# Mutating a minibinder against a Microvirga NlpC/P60 protein

The starting design was a 75-residue minibinder that laid its first helix across a strand and nearby helices of the target, an NlpC/P60 family protein from Microvirga. All structures here were modelled, and every change in binding was predicted rather than measured.

Target sequence: MPQDRLAYLNALGSLPWSQENTCWHFVQRVRRDLFGVDDLPTIAPDLVSHPERRKAIFDSHSARSDWIEVKTPQDGDLAIMTKAHDLHVGIWLLVGSRGLIWHSDIGHNLVSETIMEVTQLRRWKLTFYRHA

Starting design: QREVPYNQLRAPLRTLFRLAAASDDPATAADLVRERFEDNRYLAEAGIRYLDEVGDPAYAEFREVLLAIRRERFQ

Structure prediction before any mutation:
């Protein structure tokens, strides 16, 4: 079981970066592949087209009420990272007994980071959400 | 064609070694590392540099894999 998730994440780490492999598309893919759900709305084009409004697009989307803010992340929860008007999304994944924030973005490879690495080193505000 | 600067490789390298270290099986962990580095001299050198900077004993076996790759494939 852990080796299956390891192989999955390792394979994703080698995928080429493209506009079609945004942070939102990565999280959608993982929720489909690892959790068997298709519960993220298709908003990646809007996030790409309107970088100065990313946080507002997320906060105002009609599907937003399907997601509950949680204090302690669990496997599969969204990790929403914000700065001013910008928004980046990752997913909290357990590998073995350790949870990390996995995220992918244009111009970067797939990375996994601790809460401290996201909040202290990258200086993002971090909020976790779970599907209701 | 262009090689990614080392500072941009640090987070992906950290991710790779964390992922490999999470394996229950040392042989699987070593294979993960070998597969990613064995055909790319620049990446293997960056990996060795990263592991030397971090100095984490948990990654000692990965460093040995990378040294073997450098010695066997790129010398």
């Amino acid at each position: 079981m852990p080796q299956d998730r390891l192989a999955y994440l390792n394979a994703l780490g080698s995928l080429p970066w493209s506009q079609e492999n945004t942070c939102w598309h990565f999280v959608q893919r993982v929720r489909r592949d690892l959790f068997g759900v298709d519960d993220l709305p298709t908003i990646a084009p809007d996030l790409v087209s309107h970088p100065e409004r990313r946080k507002a697009i997320f906060d105002s989307h009609s599907a937003r009420s399907d997601w509950i803010e949680v204090k302690t992340p669990q496997d599969g929860d969204l990790a929403i990272m914000t700065k001013a008007h910008d928004l980046h999304v990752g997913i909290w994944l357990l590998v073995g007994s350790r949870g990390l924030i996995w995220h992918s973005d244009i111009g970067h490879n797939l990375v996994s980071e601790t809460i401290m690495e996201v909040t202290q080193l990258r200086r993002w505000k971090l909020t976790f959400y779970r599907h209701a | 064609q262009r090689e990614v600067p080392y500072n941009q490789l640090r987070a992906p390298l950290r991710t790779l070694f964390r992922l490999a270290a999470a394996s229950d099986d040392p042989a699987t962990a070593a294979d993960l590392v070998r597969e990613r580095f064995e055909d790319n001299r620049y990446l293997a050198e960056a990996g060795i540099r990263y592991l030397d900077e971090v100095g984490d004993p948990a990654y000692a076996e990965f460093r040995e894999v990378l040294l073997a790759i450098r010695r066997e494939r790129f010398q």

On binder helix 1, A11, P12 and T15 gathered around the target's V111, while L19 rested against the target's L6, L9, N10 and W102. The binder's R14 and R18 formed salt bridges with the target's E117, and R14 also reached E113. From helix 2, the binder's L32 and R36 met the target's N10.

## Helix 2 at the target's N10

Round 1 tried L32G, and the predicted loss was large. The leucine had lain against the target's N10, whereas the glycine variant could not be placed reliably on the target. Glycine offers no side chain for packing and tends to destabilize helices, so either effect could have contributed.

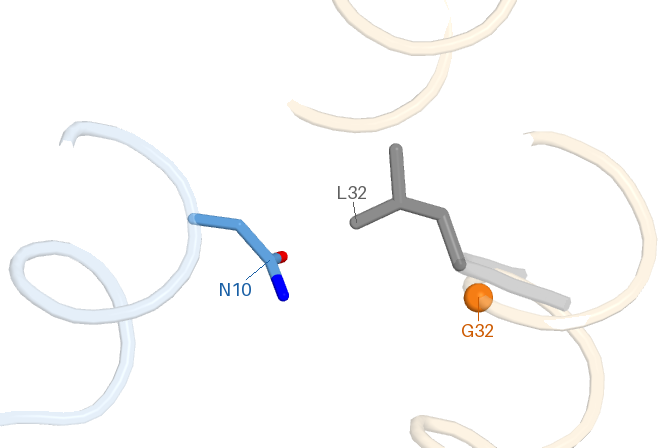
L32G beside target N10, overlaid on the earlier pose, with the old side chain gray, the new one orange and target residues blue. Dashes in these pictures mark polar contacts in a single prediction; the text follows the consensus of the predictions, so the two can differ.

## Helix 1 along the target's V111, E113 and W102

A11I+P12Q, in round 2, was neutral in silico, so the starting sequence remained the working design. Isoleucine kept alanine's contact with the target's V111 and added H108. Glutamine also touched H108 but gave up proline's contacts with the target's N109 and V111. Elsewhere, the binder's Q8 gained a hydrogen bond to the backbone of target G107. The new contacts may simply have offset the lost ones.

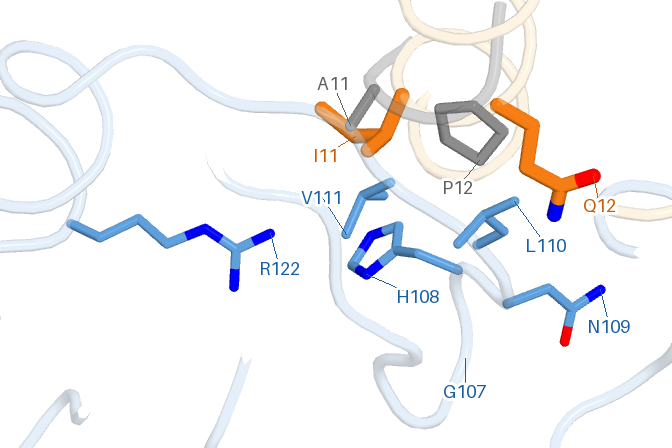
A11I+P12Q with target G107, H108, N109, V111 and R122.

In round 3, A11V+R14Y underperformed badly in silico, leaving no trustworthy model of the complex. Valine added bulk where alanine had touched the target's V111, and tyrosine removed the charge that had paired with the target's E113 and E117. Since the larger isoleucine had been tolerated at position 11, R14Y was the likelier cause, though the pair did not prove it.

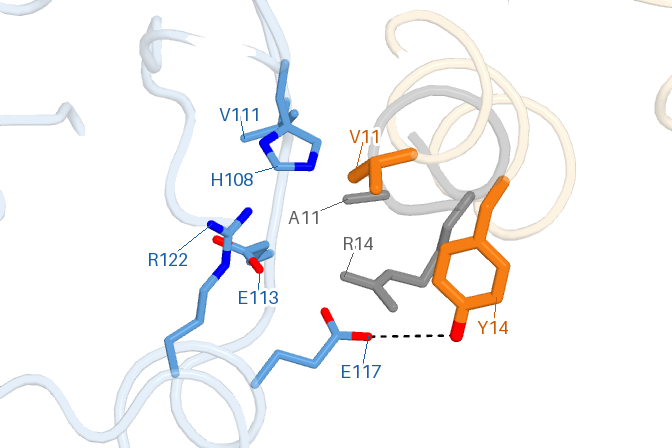
A11V+R14Y with target V111, E113, E117 and R122.

The predicted effect of R14K+L19K in round 4 was strongly negative, and the binding mode became uncertain. Position 14 kept its positive charge, but position 19 now brought a charge to the mostly greasy patch around the target's L6, L9 and W102. Burying lysine there would be costly, although either mutation could have been responsible.

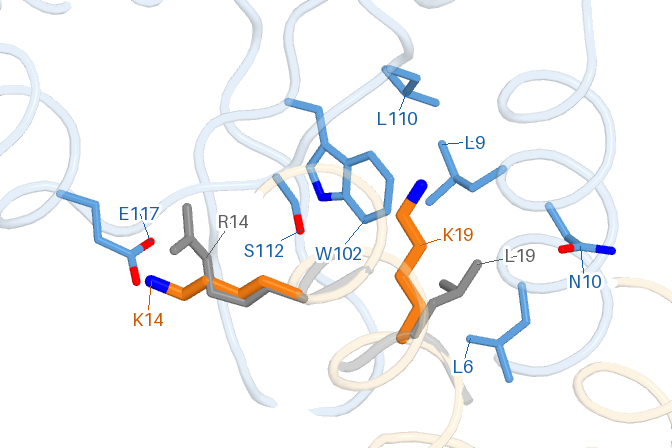
R14K+L19K, overlaid on the earlier pose, with target L6, L9, N10, W102 and E117.

Round 5 took R14K alone and also gave a large predicted loss. No dependable pose emerged, so positive charge by itself was apparently insufficient. Arginine's broad, flat guanidinium group can donate hydrogen bonds in several directions, which probably let it span the target's E113 and E117 better than lysine's compact tip.

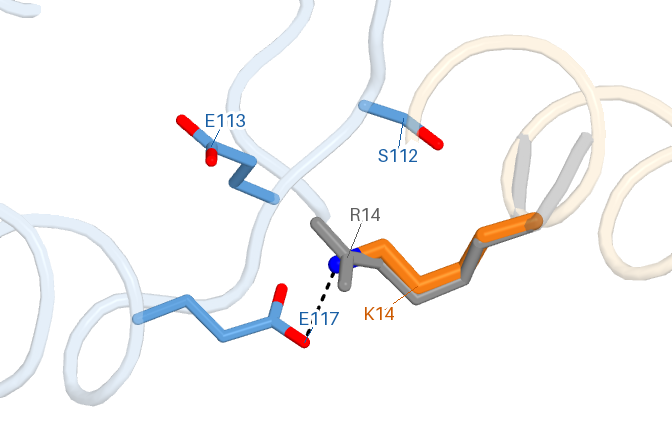
R14K with target S112, E113 and E117.

With A11K in round 6, the design underperformed by a wide margin in silico. Alanine had made a small nonpolar contact with the target's V111, in a neighborhood holding both the acidic E113 and the basic R122. The lysine variant had no well-defined placement, so contacts could not show why it fared poorly.

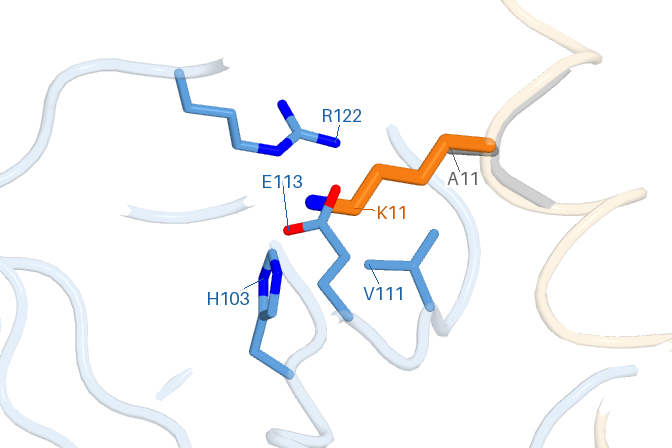
A11K, overlaid on the earlier pose, with target H103, V111, E113 and R122.

Round 7 combined L19K+D25N, for another large predicted loss. The binder's D25 sat in a loop without any consistent target contact, while L19 had been tucked against the target's L6, L9, N10 and W102. The variant did not dock convincingly. Suspicion fell mainly on putting a charge in that patch, although L19K was never tested alone.

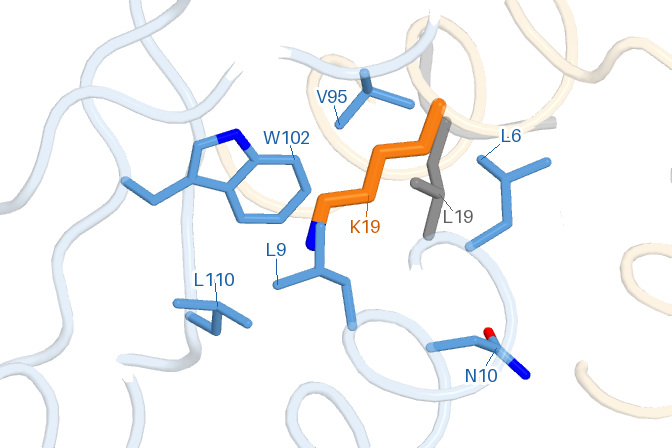
L19K, overlaid on the earlier pose, with target L6, L9, N10, V95 and W102.

## Around the target's N-terminal helix

For L32M+D56R in round 8, the predicted effect was heavily negative, with no reliable complex to inspect. Methionine was a modest replacement for the leucine against the target's N10. D56R reversed a charge in a binder loop that made no regular contact with the target. The original contacts did not explain the result, and neither mutation could be singled out.

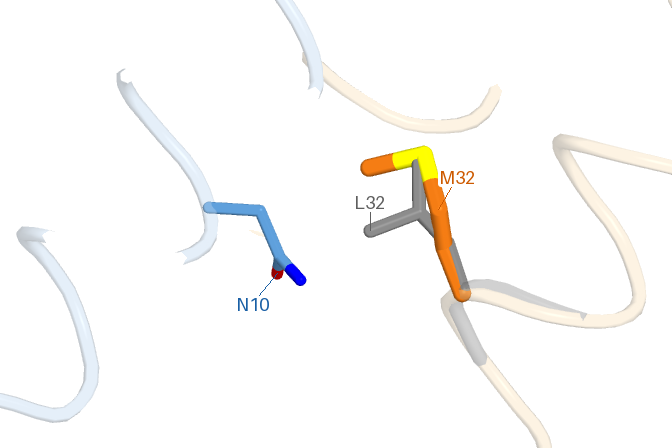
L32M, overlaid on the earlier pose, beside target N10.

S23E+R36Y underperformed severely in silico in round 9. The binder's S23 had only grazed the target's Q3 and L6, whereas R36 had hydrogen-bonded to target N10, including its backbone. Tyrosine would struggle to reproduce that arrangement, making it a plausible culprit. However, the variant's position was unresolved, and the new glutamate might have contributed too.

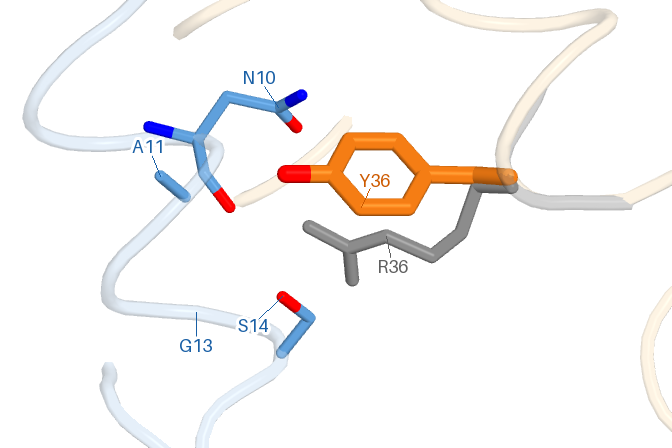
R36Y, overlaid on the earlier pose, with target N10, A11, G13 and S14.

In round 10, S23Y produced a predicted loss. The ring sat against the target's Q3 and L6, which serine had scarcely reached, but the binder's L19 lost contact with the target's W102. Extra bulk at the rim may have nudged the helix out of a more valuable interaction. The working design was still the starting sequence.

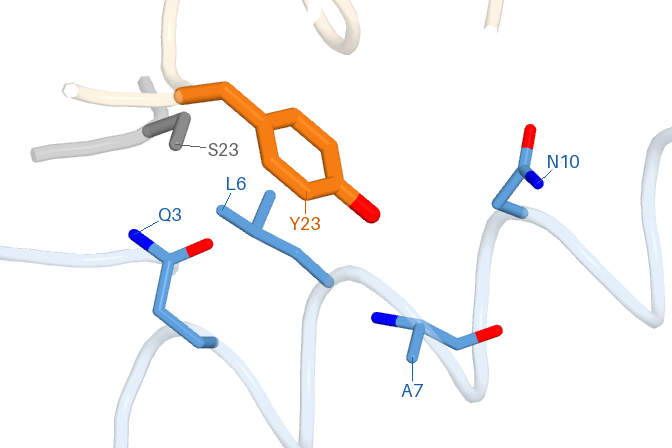
S23Y with target Q3, L6, A7 and N10.

## Binder positions 11 and 32

Round 11 introduced A11R+L32M, which outperformed the working design in silico and replaced it. Arginine kept the contact with the target's V111 and added salt bridges to D105 and E113. It also lay against the target's R122, despite their like charges. Methionine retained the contact with target N10 and extended to L6. The binder's T15 lost a hydrogen bond to target S112, while keeping the one to its backbone.

The new salt bridges offered an attractive explanation, and arginine's reach and shape might account for the contrast with lysine in round 6. Still, neither mutation was tested alone, so the credit belonged to the pair.

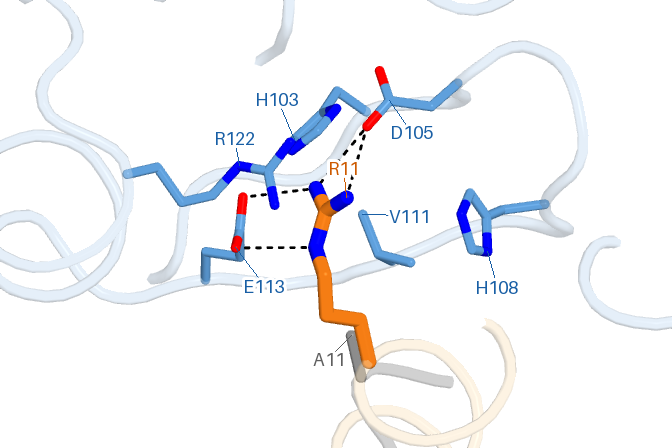
A11R with target D105, H108, V111, E113 and R122.

R11N, made on this new working design in round 12, brought a large predicted loss and no credible pose. Asparagine is short and neutral, so it could not replace arginine's salt bridges to the target's D105 and E113. Lost charge was probably only part of the story, since alanine had been workable here. Asparagine also favors helices less and is a poor partner for the target's V111.

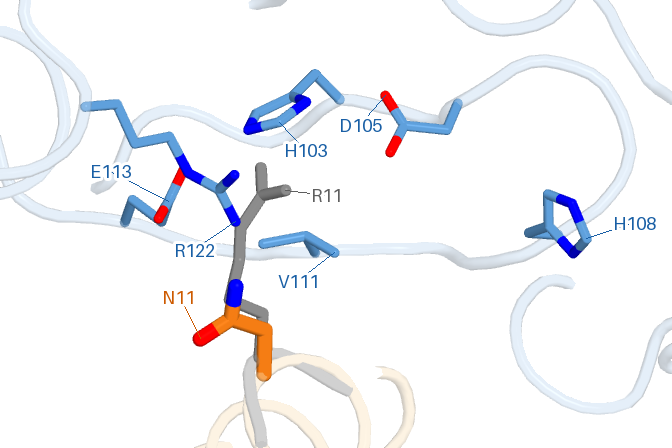
R11N with target D105, V111, E113 and R122.

The predicted effect of M32F in round 13 was sharply negative. Phenylalanine still touched the target's N10 but no longer L6, and the binder's R36 lost its hydrogen bond to the N10 backbone. A rigid ring apparently fitted less well than flexible methionine, perhaps shifting helix 2 enough to disturb the arginine one turn away.

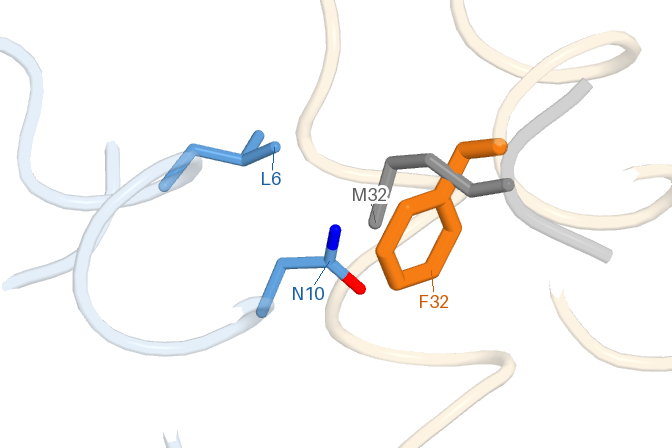
M32F with target L6 and N10.

## The helix 1 face over the target's strand

In round 14, T15Y+M32A underperformed heavily in silico, and the binder had no settled position. Threonine had fitted against the target's W102 and V111 while hydrogen-bonding to the S112 backbone. Tyrosine was probably too big for that space, and alanine too short to reach the target's L6 as methionine had. Their separate effects remained unknown.

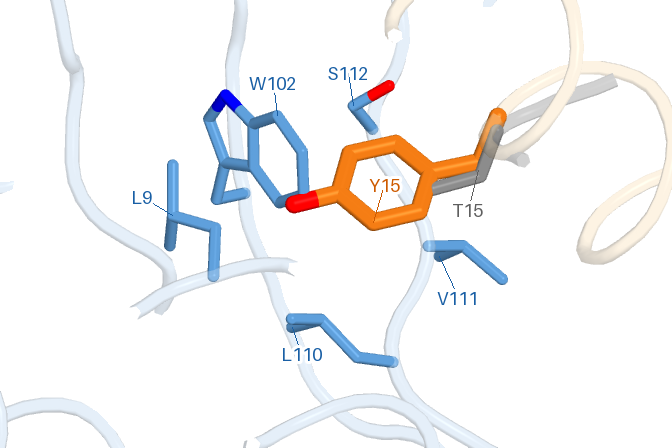
T15Y, overlaid on the earlier pose, with target L9, W102, V111 and S112.

Round 15 paired T15S+M32F and gave a large predicted loss. Serine kept the hydrogen bond to the target's S112 backbone, added another to that residue and still touched V111. Lacking threonine's methyl group, it lost the target's W102. Phenylalanine now contacted the target's L6, A7 and N10, yet the binder's R36 again lost its bond to the N10 backbone.

That missing bond, rather than contact with L6, was the common thread between the phenylalanine variants. Because M32F alone had already been so costly, this round said little about serine.

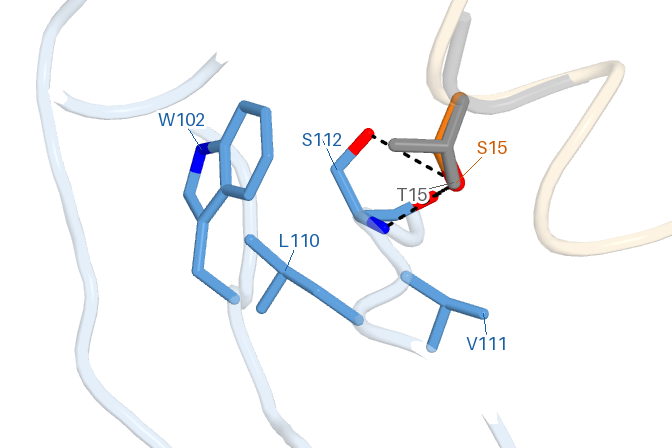
T15S with target W102, L110, V111 and S112.

T15E, in round 16, had a strongly negative predicted effect and yielded no convincing complex. Glutamate put a longer, charged side chain between the target's W102 and V111. It also lacked the hydroxyl that could donate a hydrogen bond to the S112 backbone. The site seemed suited to something small and only partly polar.

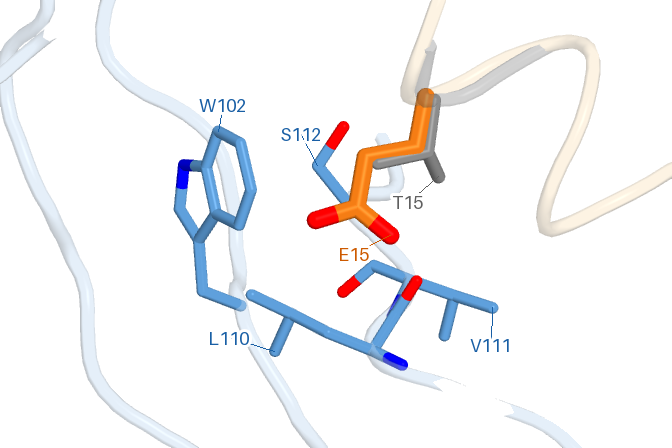
T15E, overlaid on the earlier pose, with target W102, V111 and S112.

With R11E in round 17 came a large predicted loss, and the pose was again uncertain. The mutation placed a negative charge where arginine had paired with the target's D105 and E113. Repulsion from those acids probably outweighed any attraction to the target's R122.

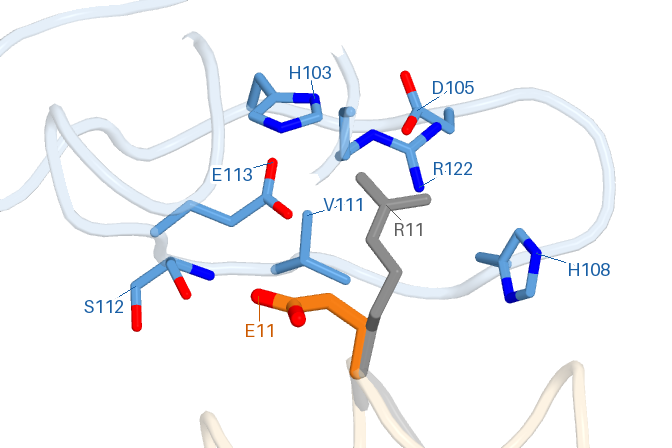
R11E, overlaid on the earlier pose, with target D105, V111, E113 and R122.

In round 18, L16F outperformed the working design in silico and was kept. Leucine had only brushed the target's N10, whereas phenylalanine settled against the target's L15. The binder's E3 gained contact with target W17, its L9 with target P16, and its T15 with target S112. The ring may have filled a hydrophobic gap and helped seat the binder's N-terminal end against that target loop.

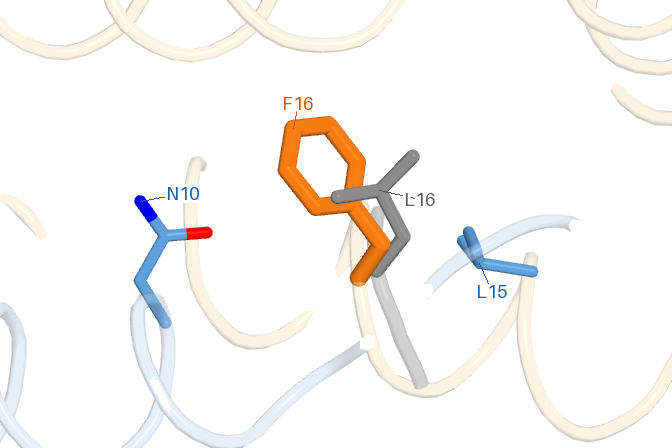
L16F with target N10 and L15.

## The resulting complex

The best design carried A11R+L16F+L32M. It showed a large predicted gain over the start, with a confidently modelled interface.

Final design: QREVPYNQLRRPLRTFFRLAAASDDPATAADMVRERFEDNRYLAEAGIRYLDEVGDPAYAEFREVLLAIRRERFQ

In this model, the binder's R11 paired with the target's E113, though the D105 salt bridge was no longer seen. The target's L15–W17 loop was covered by the binder's N-terminal residues, together with P12, F16, Y42 and L43.

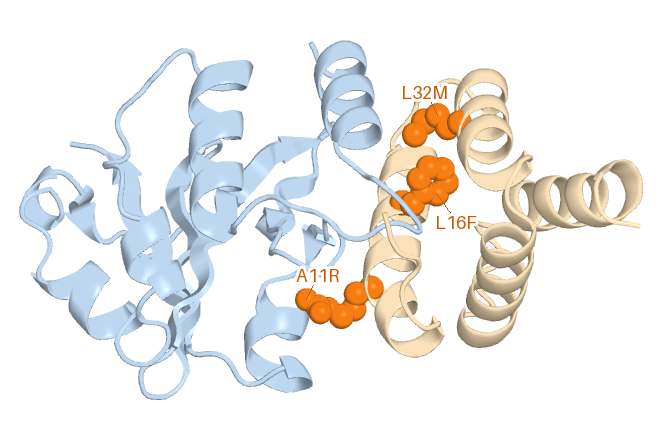
The whole final complex, with the target pale blue, the binder pale orange and side chains that differ from the start as orange spheres.

## What this target wants from a binder

The predictions favored arginine at binder position 14, facing the target's E113 and E117, and at position 11 when accompanied by M32. Lysine substituted for neither. R18 supplied another salt bridge to target E117 but was never varied.

In the nonpolar center, they favored threonine at binder position 15, packing against the target's W102 and V111 while bonding to the S112 backbone. Phenylalanine suited position 16, against the target's L15. Leucine at 19 and arginine at 36, bonded to the target's N10, looked worth keeping, although both were changed only alongside other mutations. Position 32 appeared to need a flexible hydrophobic chain such as methionine or leucine.

The models argued against asparagine or glutamate at binder position 11, glutamate at 15, glycine or phenylalanine at 32, tyrosine at 23, and probably a charge at 19. Added contacts at the rim were not favored when they came at the expense of packing on the target's W102 or the hydrogen bond to its N10 backbone.